An arginine on one strand of the DUF4251 domain-containing protein from Mucilaginibacter marked the target site, set among tyrosines, valines, a methionine and several acidic side chains. The binder was a helical miniprotein of 63 residues. All structures and changes in binding described here were predicted by a computational model, not observed.

Target sequence: MKHLLLTALLFCFASTGFAQTNLISYDDLSYLLHNNINKADTFFTAKGHTLVKKDEKKNLRNYSLKIPGGTYVNTNVRVDGRRMYVEMETNELAQYNMIYNSISQYLDKESATPDVQTFTVKDLGVIYVMVNDAVPYNPIRREYTIRIVANKGITAYN

Starting binder sequence: MSRAERRRRAYAIILEHMIRAGWTVDEAVSVVSDDVSEEEAREYRRYLEEVDAEVRRRRARRQ

The two are predicted to dock like this:
């Protein structure tokens, strides 16, 4: 009896830790933005995301993570010239909170509107956060969009 | 206010900010191209070309 309970508890803790390691942290974003887009495949794969689309002409790659319980994280990475754009769409609250809690101090209150919050993050660039209801009559699963416009030339040094 | 109107205002804010930060009109429009209709993309492009022109005029006056 005690061994089954201990085993079950260990399994629960391990599962929770594994799910959080698949999410994209602020430090993960910093790594991505300060590295060549060619490293994106290895980075996202190591985090458990799957390459869904690669468009060499647009220098664009789309990655998807499906999370047990029916939530997701979709990340679009694009380089145009010497500027990187990262767009993350997710309905996973833990993913949203992980990023938002790391950047909340950088809120540009003068630019804030009901539709878009703007964050000026010196080491990354400008981050735009939108919160959208998935269904007007059922707001339990909100969709969050986090868009990062990297500082000019950030990827040119790599 | 509708979800579509809220989204449209948010995109206008983001795209204009990108132009003023030095992105080209083509780069800015491409950010939303998967989320908007072709007609909406053309409307954003027209607006952003006006913003871009204004930015260029301001830079010329300072010289």
């Amino acid at each position: 009896m005690k061994h089954l309970l201990l085993t079950a508890l260990l399994f629960c803790f391990a599962s929770t830790g594994f799910a959080q390691t698949n999410l994209i942290s602020y430090d993960d974003l910093s790594y991505l933005l300060h590295n060549n887009i060619n490293k994106a495949d290895t980075f996202f794969t190591a985090k458990g995301h799957t390459l869904v689309k690669k468009d060499e002409k647009k220098n664009l790659r789309n990655y998807s993570l499906k999370i047990p319980g029916g939530t997701y994280v979709n990340t679009n990475v694009r380089v145009d010239g010497r500027r990187m754009y990262v767009e993350m769409e997710t309905n996973e609250l833990a993913q949203y909170n992980m990023i938002y809690n790391s950047i909340s101090q950088y809120l540009d209150k003068e630019s804030a509107t009901p539709d878009v919050q703007t964050f000026t993050v010196k080491d990354l660039g400008v981050i735009y956060v939108m919160v959208n209801d998935a269904v007007p009559y059922n707001p339990i699963r909100r969709e969050y969009t986090i868009r990062i416009v990297a500082n000019k030339g950030i990827t040119a040094y790599n | 206010m509708s979800r579509a109107e809220r989204r449209r205002r948010a995109y206008a804010i983001i795209l204009e900010h990108m132009i003023r930060a030095g992105w080209t009109v083509d780069e800015a429009v491409s950010v939303v191209s998967d989320d908007v209709s072709e007609e909406e993309a053309r409307e954003y492009r027209r607006y952003l070309e006006e913003v871009d022109a204004e930015v260029r005029r301001r830079r010329a006056r300072r010289q």

That arginine, Arg147, initially met Tyr11 and Asp35 of the binder. Each trial modified the reference, the best design up to that point. Below, replaced residues are the binder's and the partners they contact are the target's.

## Trial 1

Asparagine was put in place of Tyr11, a first-helix residue that lay against Met130 and Arg147 and hydrogen-bonded to the latter. The modelled interface improved greatly, and the variant became the reference. Asn11 kept the hydrogen bond, while binder Ile14 took up contact with Met130. Binder Asp35 lost both its salt bridge to Arg147 and its proximity to the like-charged Glu87. The smaller side chain may have let the helix settle more closely.

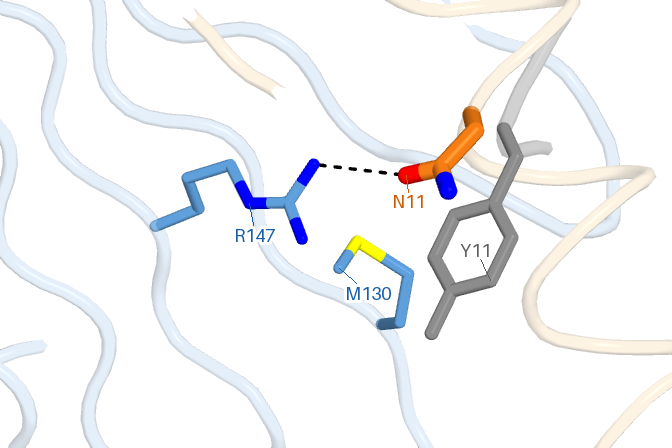
Asparagine (orange) in place of Tyr11 (gray), with target Met130 and Arg147 (blue). Only one of the repeated predictions is pictured each time, with dashes for its possible hydrogen bonds; only those that persist from model to model count as bonds in the text.

## Trial 2

This trial placed aspartate at both Val32 and Ser33, and tyrosine in place of Asp34. At the end of the second helix and in the following loop, Val32 had grazed Arg147, Ser33 had grazed Arg78, and Asp34 had touched Leu60 and formed a salt bridge with Arg78. The variant ranked worse and was discarded. Asp32 paired with Arg147, but Tyr34 rested only on Asn76. Losing the Arg78 bridge, along with hydrogen bonds to target Ser111 and Tyr85, may have outweighed the gain.

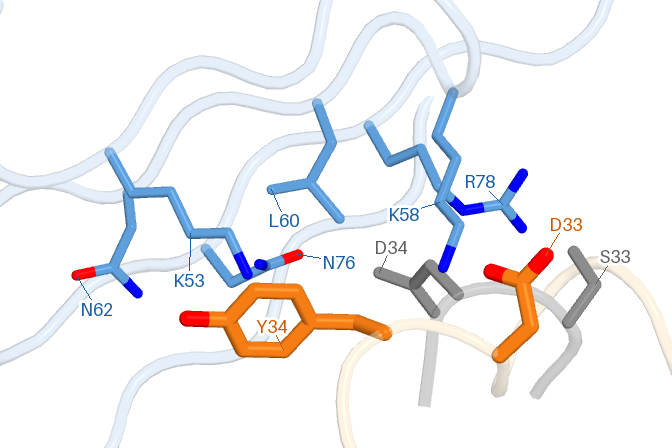
Tyrosine in place of Asp34 and aspartate in place of Ser33, near target Lys58, Leu60, Asn76 and Arg78.

## Trial 3

Two loop positions changed: phenylalanine in place of Trp23, which rested on Arg83 and Val149, and serine in place of Asp35, now without a lasting partner. The predicted effect was strongly positive, and both were retained. Phe23 kept the same partners and Ser35 found none, while binder Met18 gained contact with Tyr128 and Val149. A smaller ring may have allowed closer hydrophobic packing, although removing the charge could also have helped.

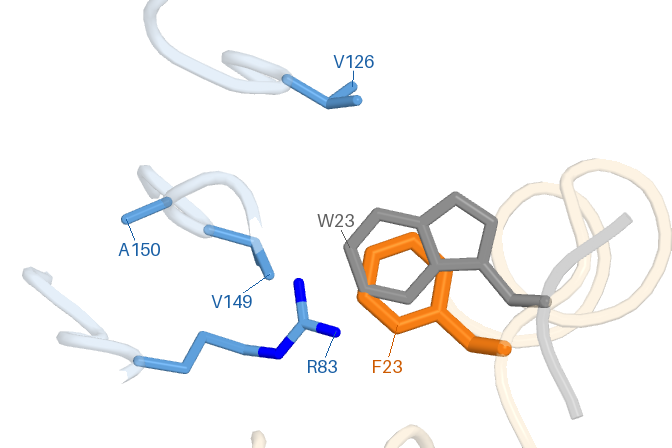
Phenylalanine in place of Trp23, beside target Arg83, Val126 and Val149.

## Trial 4

Valine was introduced in place of Ser30, alanine in place of Val31 and phenylalanine in place of Asp34. Ser30 had hydrogen-bonded to Arg78, Val31 had touched Tyr85 and Arg147, and Asp34 had paired with Lys58 and touched Leu60. The combination was computed to be favorable and became the reference. Val30 contacted Arg78, Asp80 and Tyr85, the Ala31 backbone hydrogen-bonded to Arg147, and Phe34 spread across Leu60, Asn76, Val77, Arg78, Tyr85 and Glu87. Broader coverage of these strands plausibly helped, but no replacement could be credited individually.

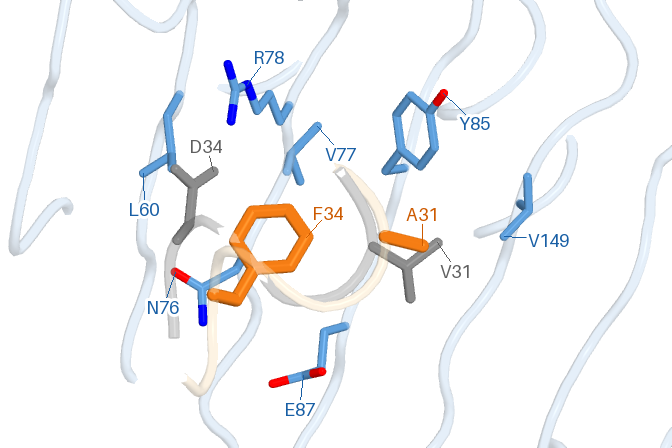
Phenylalanine in place of Asp34 and alanine in place of Val31, with the old binder overlaid on the new pose near target Leu60, Arg78 and Tyr85.

## Trial 5

The variant carried leucine in place of Phe23, which touched Arg83, Val126 and Val149, and aspartate in place of Glu27, the second-helix salt-bridge partner of Arg83. It was a far poorer predicted binder and was dropped. The model could not place it reliably, so no contacts were assigned. Losing the ring, shortening the acid, or both may have loosened the hold around Arg83.

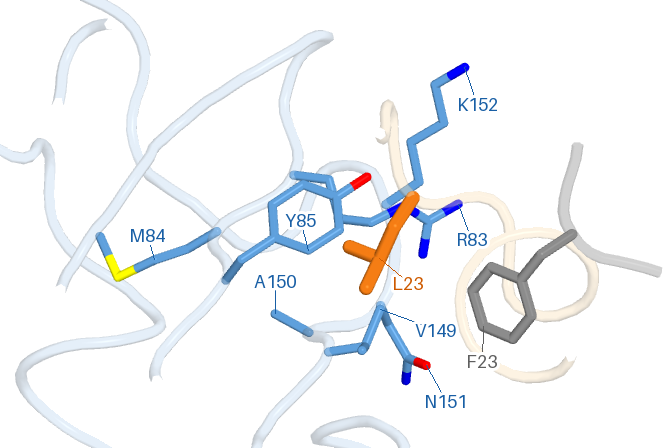
Leucine in place of Phe23, overlaid on the earlier pose near target Arg83, Tyr85 and Val149.

## Trial 6

Glutamine was tried in place of Ala10, which faced Met130 from the first helix. The ranking was essentially unchanged, and the reference stood. Gln10 kept that contact, reached Val116 and hydrogen-bonded to Asn132. There was evidently room for a longer side chain, but the added contacts brought no clear predicted benefit.

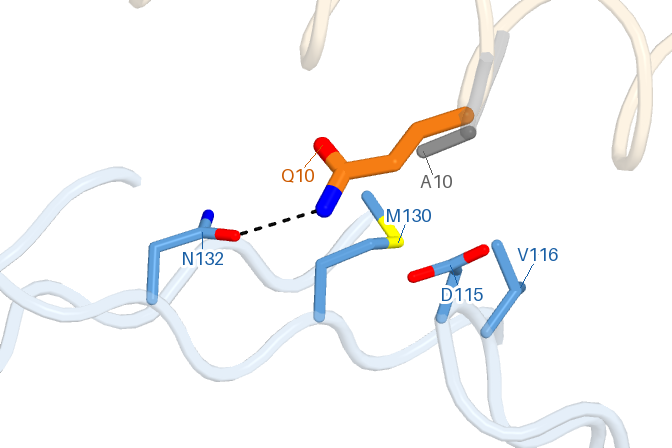
Glutamine in place of Ala10, near target Val116, Met130 and Asn132.

## Trial 7

Phenylalanine went in place of Met18, which lay against Tyr128 and Val149, and tyrosine in place of Val30, which met Arg78, Asp80 and Tyr85. The modelled interface deteriorated sharply, and neither was kept. No trustworthy binding arrangement emerged. Either rigid ring may have been too bulky for a position already in close contact with the target.

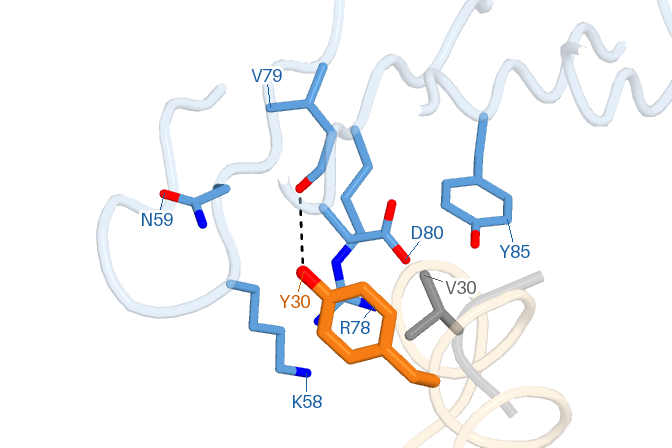
Tyrosine in place of Val30, near target Arg78, Asp80 and Tyr85.

## Trial 8

The replacements were isoleucine in place of Glu27, asparagine in place of Val32 and aspartate in place of Glu38. Glu27 had paired with Arg83, Val32 had skimmed Arg147, and Glu38, in the third helix, had paired with Lys58. This variant ranked much worse and was set aside. Both salt bridges disappeared, Asn32 made only glancing contacts, and binder Val30 and Ala31 lost packing. Removing the charge opposite Arg83 may have unseated the second helix.

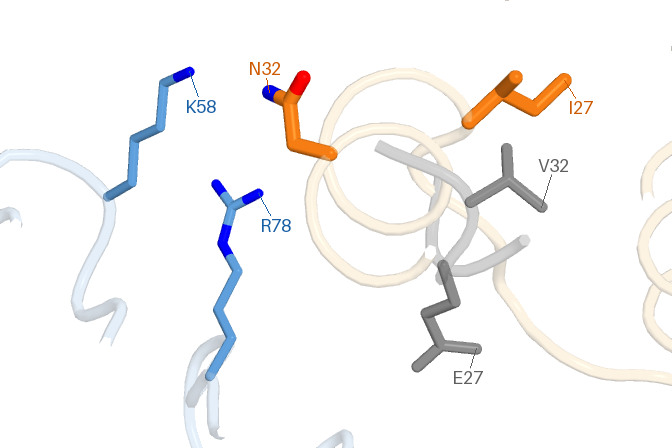
Asparagine in place of Val32 and isoleucine in place of Glu27, with the old binder overlaid on the new pose near target Lys58 and Arg78.

## Trial 9

The first helix received aspartate in place of Arg3, lysine in place of Arg9 and aspartate in place of Met18. Arg3 had formed salt bridges with Glu89 and Glu143, Arg9 had paired with Asp115, and Met18 had touched Tyr128 and Val149. The predicted effect was strongly negative, so the reference remained. The binder's position became uncertain. Asp3 would have faced like charges, and Asp18 a hydrophobic patch; either could explain the result.

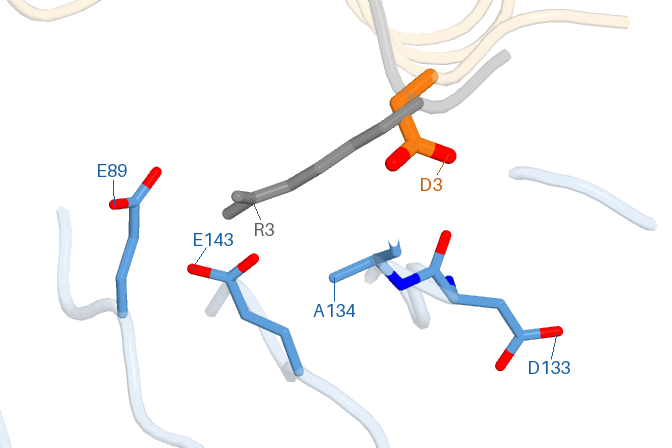
Aspartate in place of Arg3, near target Glu89, Asp133 and Glu143.

## Trial 10

Alanine was put in place of Val30, proline in place of Ser33 and aspartate in place of Phe34. Val30 had touched Arg78, Asp80 and Tyr85, Ser33 had hydrogen-bonded to Arg78, and Phe34 had covered the patch around Leu60 and Tyr85. Predicted binding hardly moved, and the variant was not adopted. Ala30 still met Asp80 and Tyr85, Pro33 leaned on Arg147, and Asp34 paired with Lys53 and Lys58. These interactions apparently compensated for the lost ring.

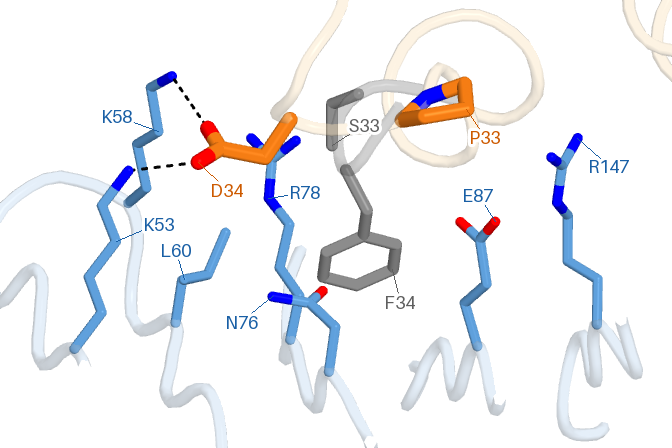
Aspartate in place of Phe34 and proline in place of Ser33, near target Lys53, Lys58, Leu60 and Arg147.

## Trial 11

This variant had lysine in place of Arg7, a first-helix partner of Glu89, and glycine in place of Val30, which contacted Arg78, Asp80 and Tyr85. The pair was computed to be unfavorable and was discarded. Lys7 preserved the salt bridge, whereas Gly30 offered only a backbone hydrogen bond to Arg78. Lost packing and glycine's low helix propensity were plausible causes, though lysine could have contributed.

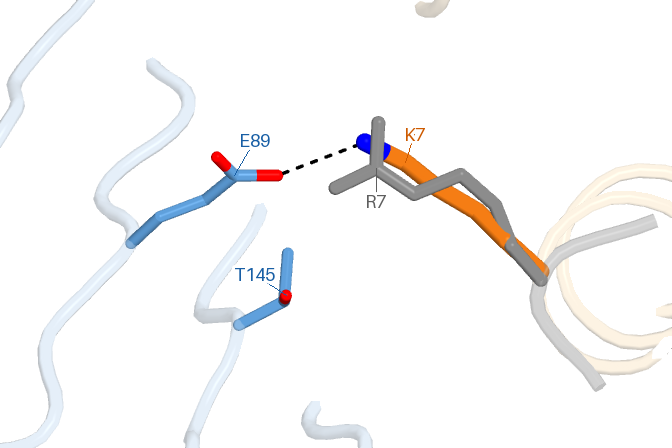
Lysine in place of Arg7, near target Glu89 and Thr145.

## Trial 12

Asparagine was introduced in place of Arg3, which bridged Glu89 and Glu143, and tryptophan in place of Ser33, which hydrogen-bonded to Arg78. A much poorer predicted binder resulted, and the reference was kept. The model found no dependable placement. Asparagine could not supply the positive charge, and tryptophan may have crowded the loop against the target.

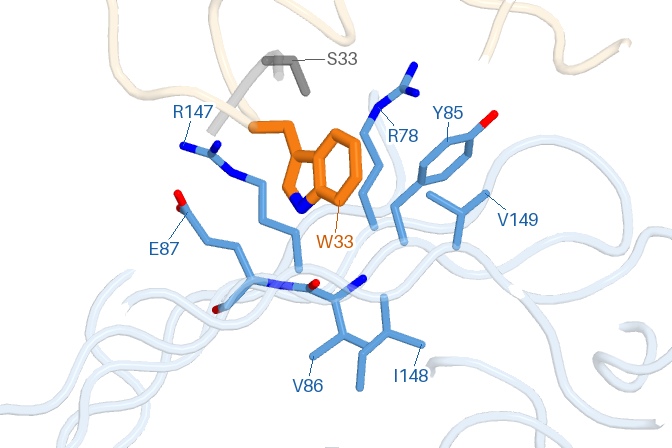
Tryptophan in place of Ser33, near target Arg78, Tyr85, Glu87 and Arg147.

## Trial 13

Lysine went in place of both Arg6 and Arg9, and leucine in place of Phe34. Arg6 had hydrogen-bonded to the Asp133 backbone, Arg9 had paired with Asp115, and Phe34 had lain across the Leu60 and Tyr85 patch. The variant ranked about level with the reference and was not retained. Lys6 only brushed Asp133, but Lys9 kept the salt bridge and Leu34 covered nearly the same surface, suggesting that this patch did not require an aromatic ring.

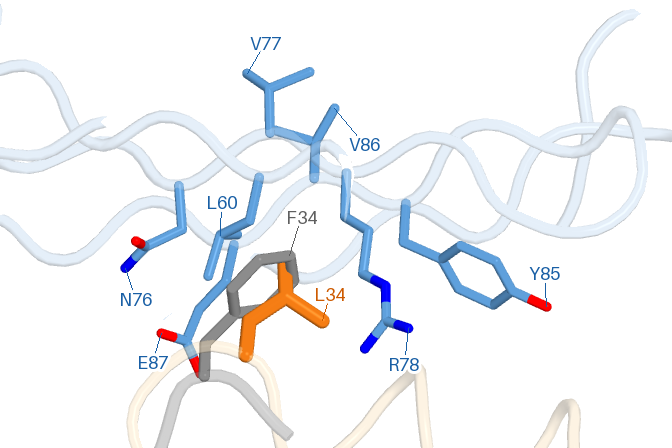
Leucine in place of Phe34, near target Leu60, Asn76, Arg78 and Tyr85.

## Trial 14

The trial combined glutamate in place of Met18, which touched Tyr128 and Val149, with leucine in place of Glu27, the partner of Arg83. The modelled interface deteriorated severely, and both were dropped. No reliable complex was obtained. Putting a charge against a hydrophobic patch and removing one from a salt bridge could each have been costly.

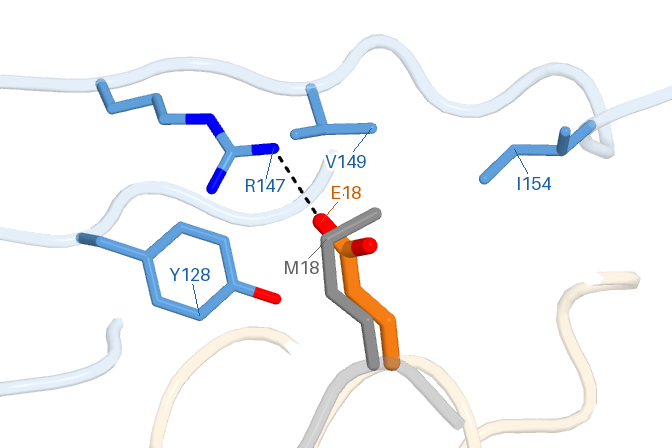
Glutamate in place of Met18, near target Tyr128, Arg147 and Val149.

## Trial 15

Glycine was tested in place of Glu38, which formed a salt bridge with Lys58. The predicted effect was neutral, leaving the reference unchanged. Gly38 had no persistent partner, so this probably exposed bridge appeared to contribute little.

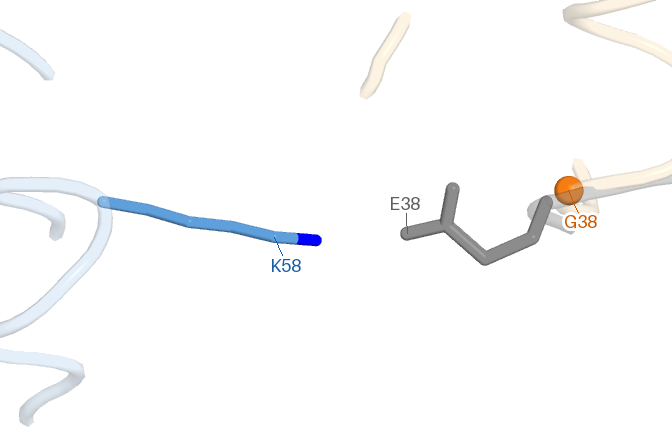
Glycine in place of Glu38, near target Lys58.

## Trial 16

Glutamine in place of Ala10, which touched Met130, was combined with valine in place of Leu48 and glutamate in place of Arg58, both third-helix residues without stable target contacts. The variant was a better predicted binder, and all were carried forward. Gln10 again reached Val116 and Asn132, while binder Arg7 gained a bridge to Glu87 and binder Arg6 met Asn132. Because glutamine alone had been neutral, the other replacements probably contributed indirectly; the contacts did not show how.

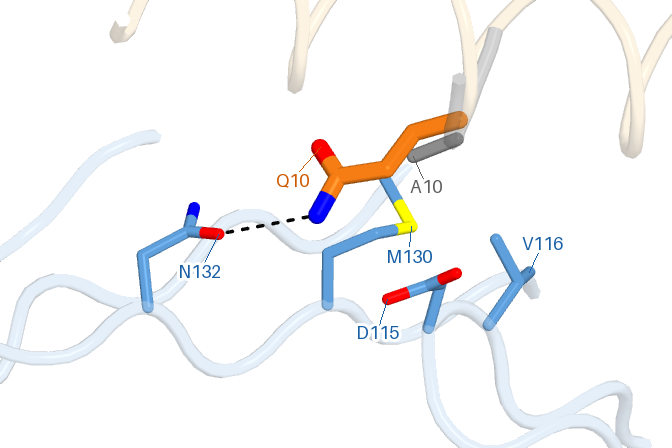
Glutamine in place of Ala10, beside target Asp115, Val116, Met130 and Asn132.

## Trial 17

Lysine was put in place of Arg7, isoleucine in place of Val32 and glutamine in place of Phe34. Arg7 had bridged Glu87 and Glu89 while lying near Arg147, Val32 had grazed Arg147, and Phe34 had covered the Leu60 and Tyr85 patch. The result ranked worse and was discarded. Lys7 lost its bridges, Ile32 remained marginal, and Gln34 touched Leu60 and Asn76 and hydrogen-bonded to the Tyr85 backbone. Lost charge pairing and reduced coverage may both have mattered.

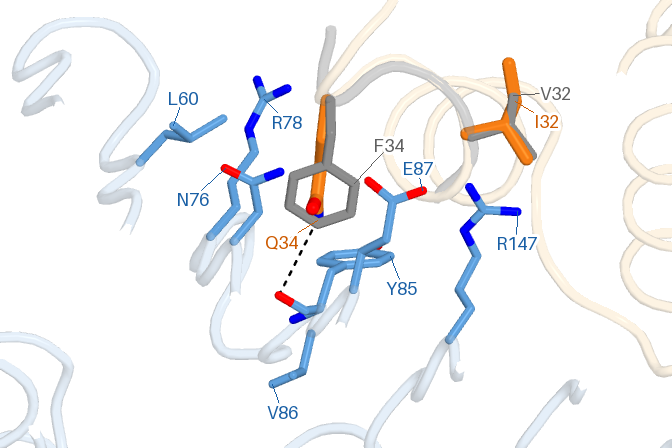
Glutamine in place of Phe34 and isoleucine in place of Val32, near target Leu60, Asn76, Tyr85 and Arg147.

## Trial 18

The first helix received aspartate in place of Arg9, the partner of Asp115, and phenylalanine in place of Ile13, which touched Val116. The predicted effect was negligible, and the reference stood. Asp9 lost contact with the target, while Phe13 reached Thr113 as well as Val116. Either the salt bridge mattered little or the added packing offset its loss.

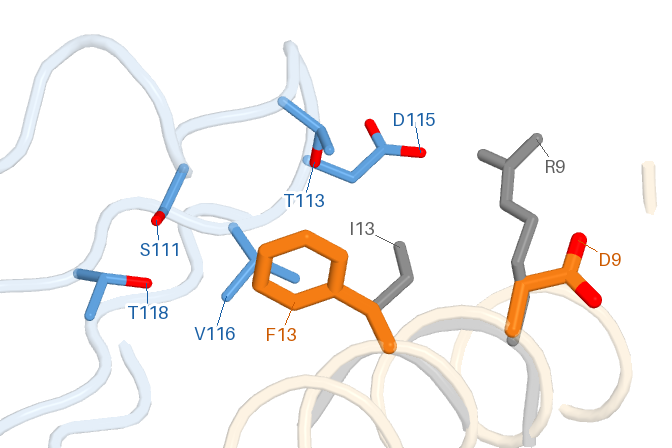
Phenylalanine in place of Ile13 and aspartate in place of Arg9, near target Thr113, Asp115 and Val116.

## Trial 19

Aspartate alone was placed at Glu27, which paired with Arg83. This was computed to be highly unfavorable and was not kept. Asp27 made no lasting contact, and the binder shifted, losing its contacts from Arg9 to Asp115 and from Gln10 to Val116. With the charge conserved, the shorter reach was the likely cause, and it may also have sufficed to explain trial 5.

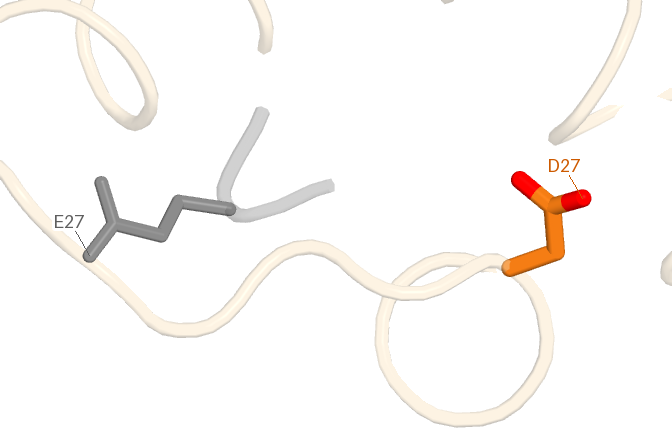
Aspartate in place of Glu27, with the old binder overlaid on the new pose and no target residue close enough to draw.

## Final design and target preferences

The best design came from trial 16 and included the replacements of trials 1, 3 and 4. It ranked far better than the start, with a confidently predicted interface.

Final binder sequence: MSRAERRRRQNAIILEHMIRAGFTVDEAVVAVSFSVSEEEAREYRRYVEEVDAEVRRERARRQ

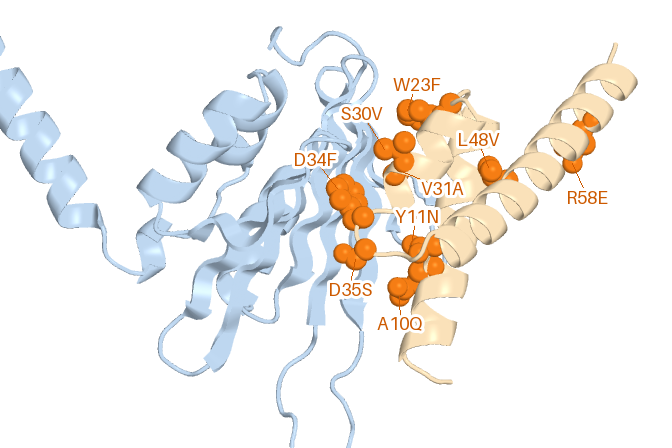
The final complex, with the target pale blue, the binder pale orange and side chains differing from the start as orange spheres.

The predictions favored a hydrophobic center, with binder Ile14, Met18 and Phe23 covering target Tyr128, Met130, Val126 and Val149, and binder His17 hydrogen-bonding to Ser111 and Tyr128. At binder position 11, asparagine was clearly preferred to tyrosine as a partner for Arg147. At position 27, the full reach of glutamate toward Arg83 was favored. These were the preferences isolated by single replacements.

Evidence from combined replacements favored arginines at binder positions 3 and 7, facing target Glu87, Glu89 and Glu143, and small residues such as valine or alanine at 30 and alanine at 31, against Tyr85. Position 34 accommodated phenylalanine or leucine over the Leu60 patch, or aspartate paired with nearby lysines, while positions 9, 10 and 38 were tolerant. The predictions argued against shortening or neutralizing Glu27 and, less certainly, against an acid or ring at 18, glycine or tyrosine at 30, and tryptophan at 33.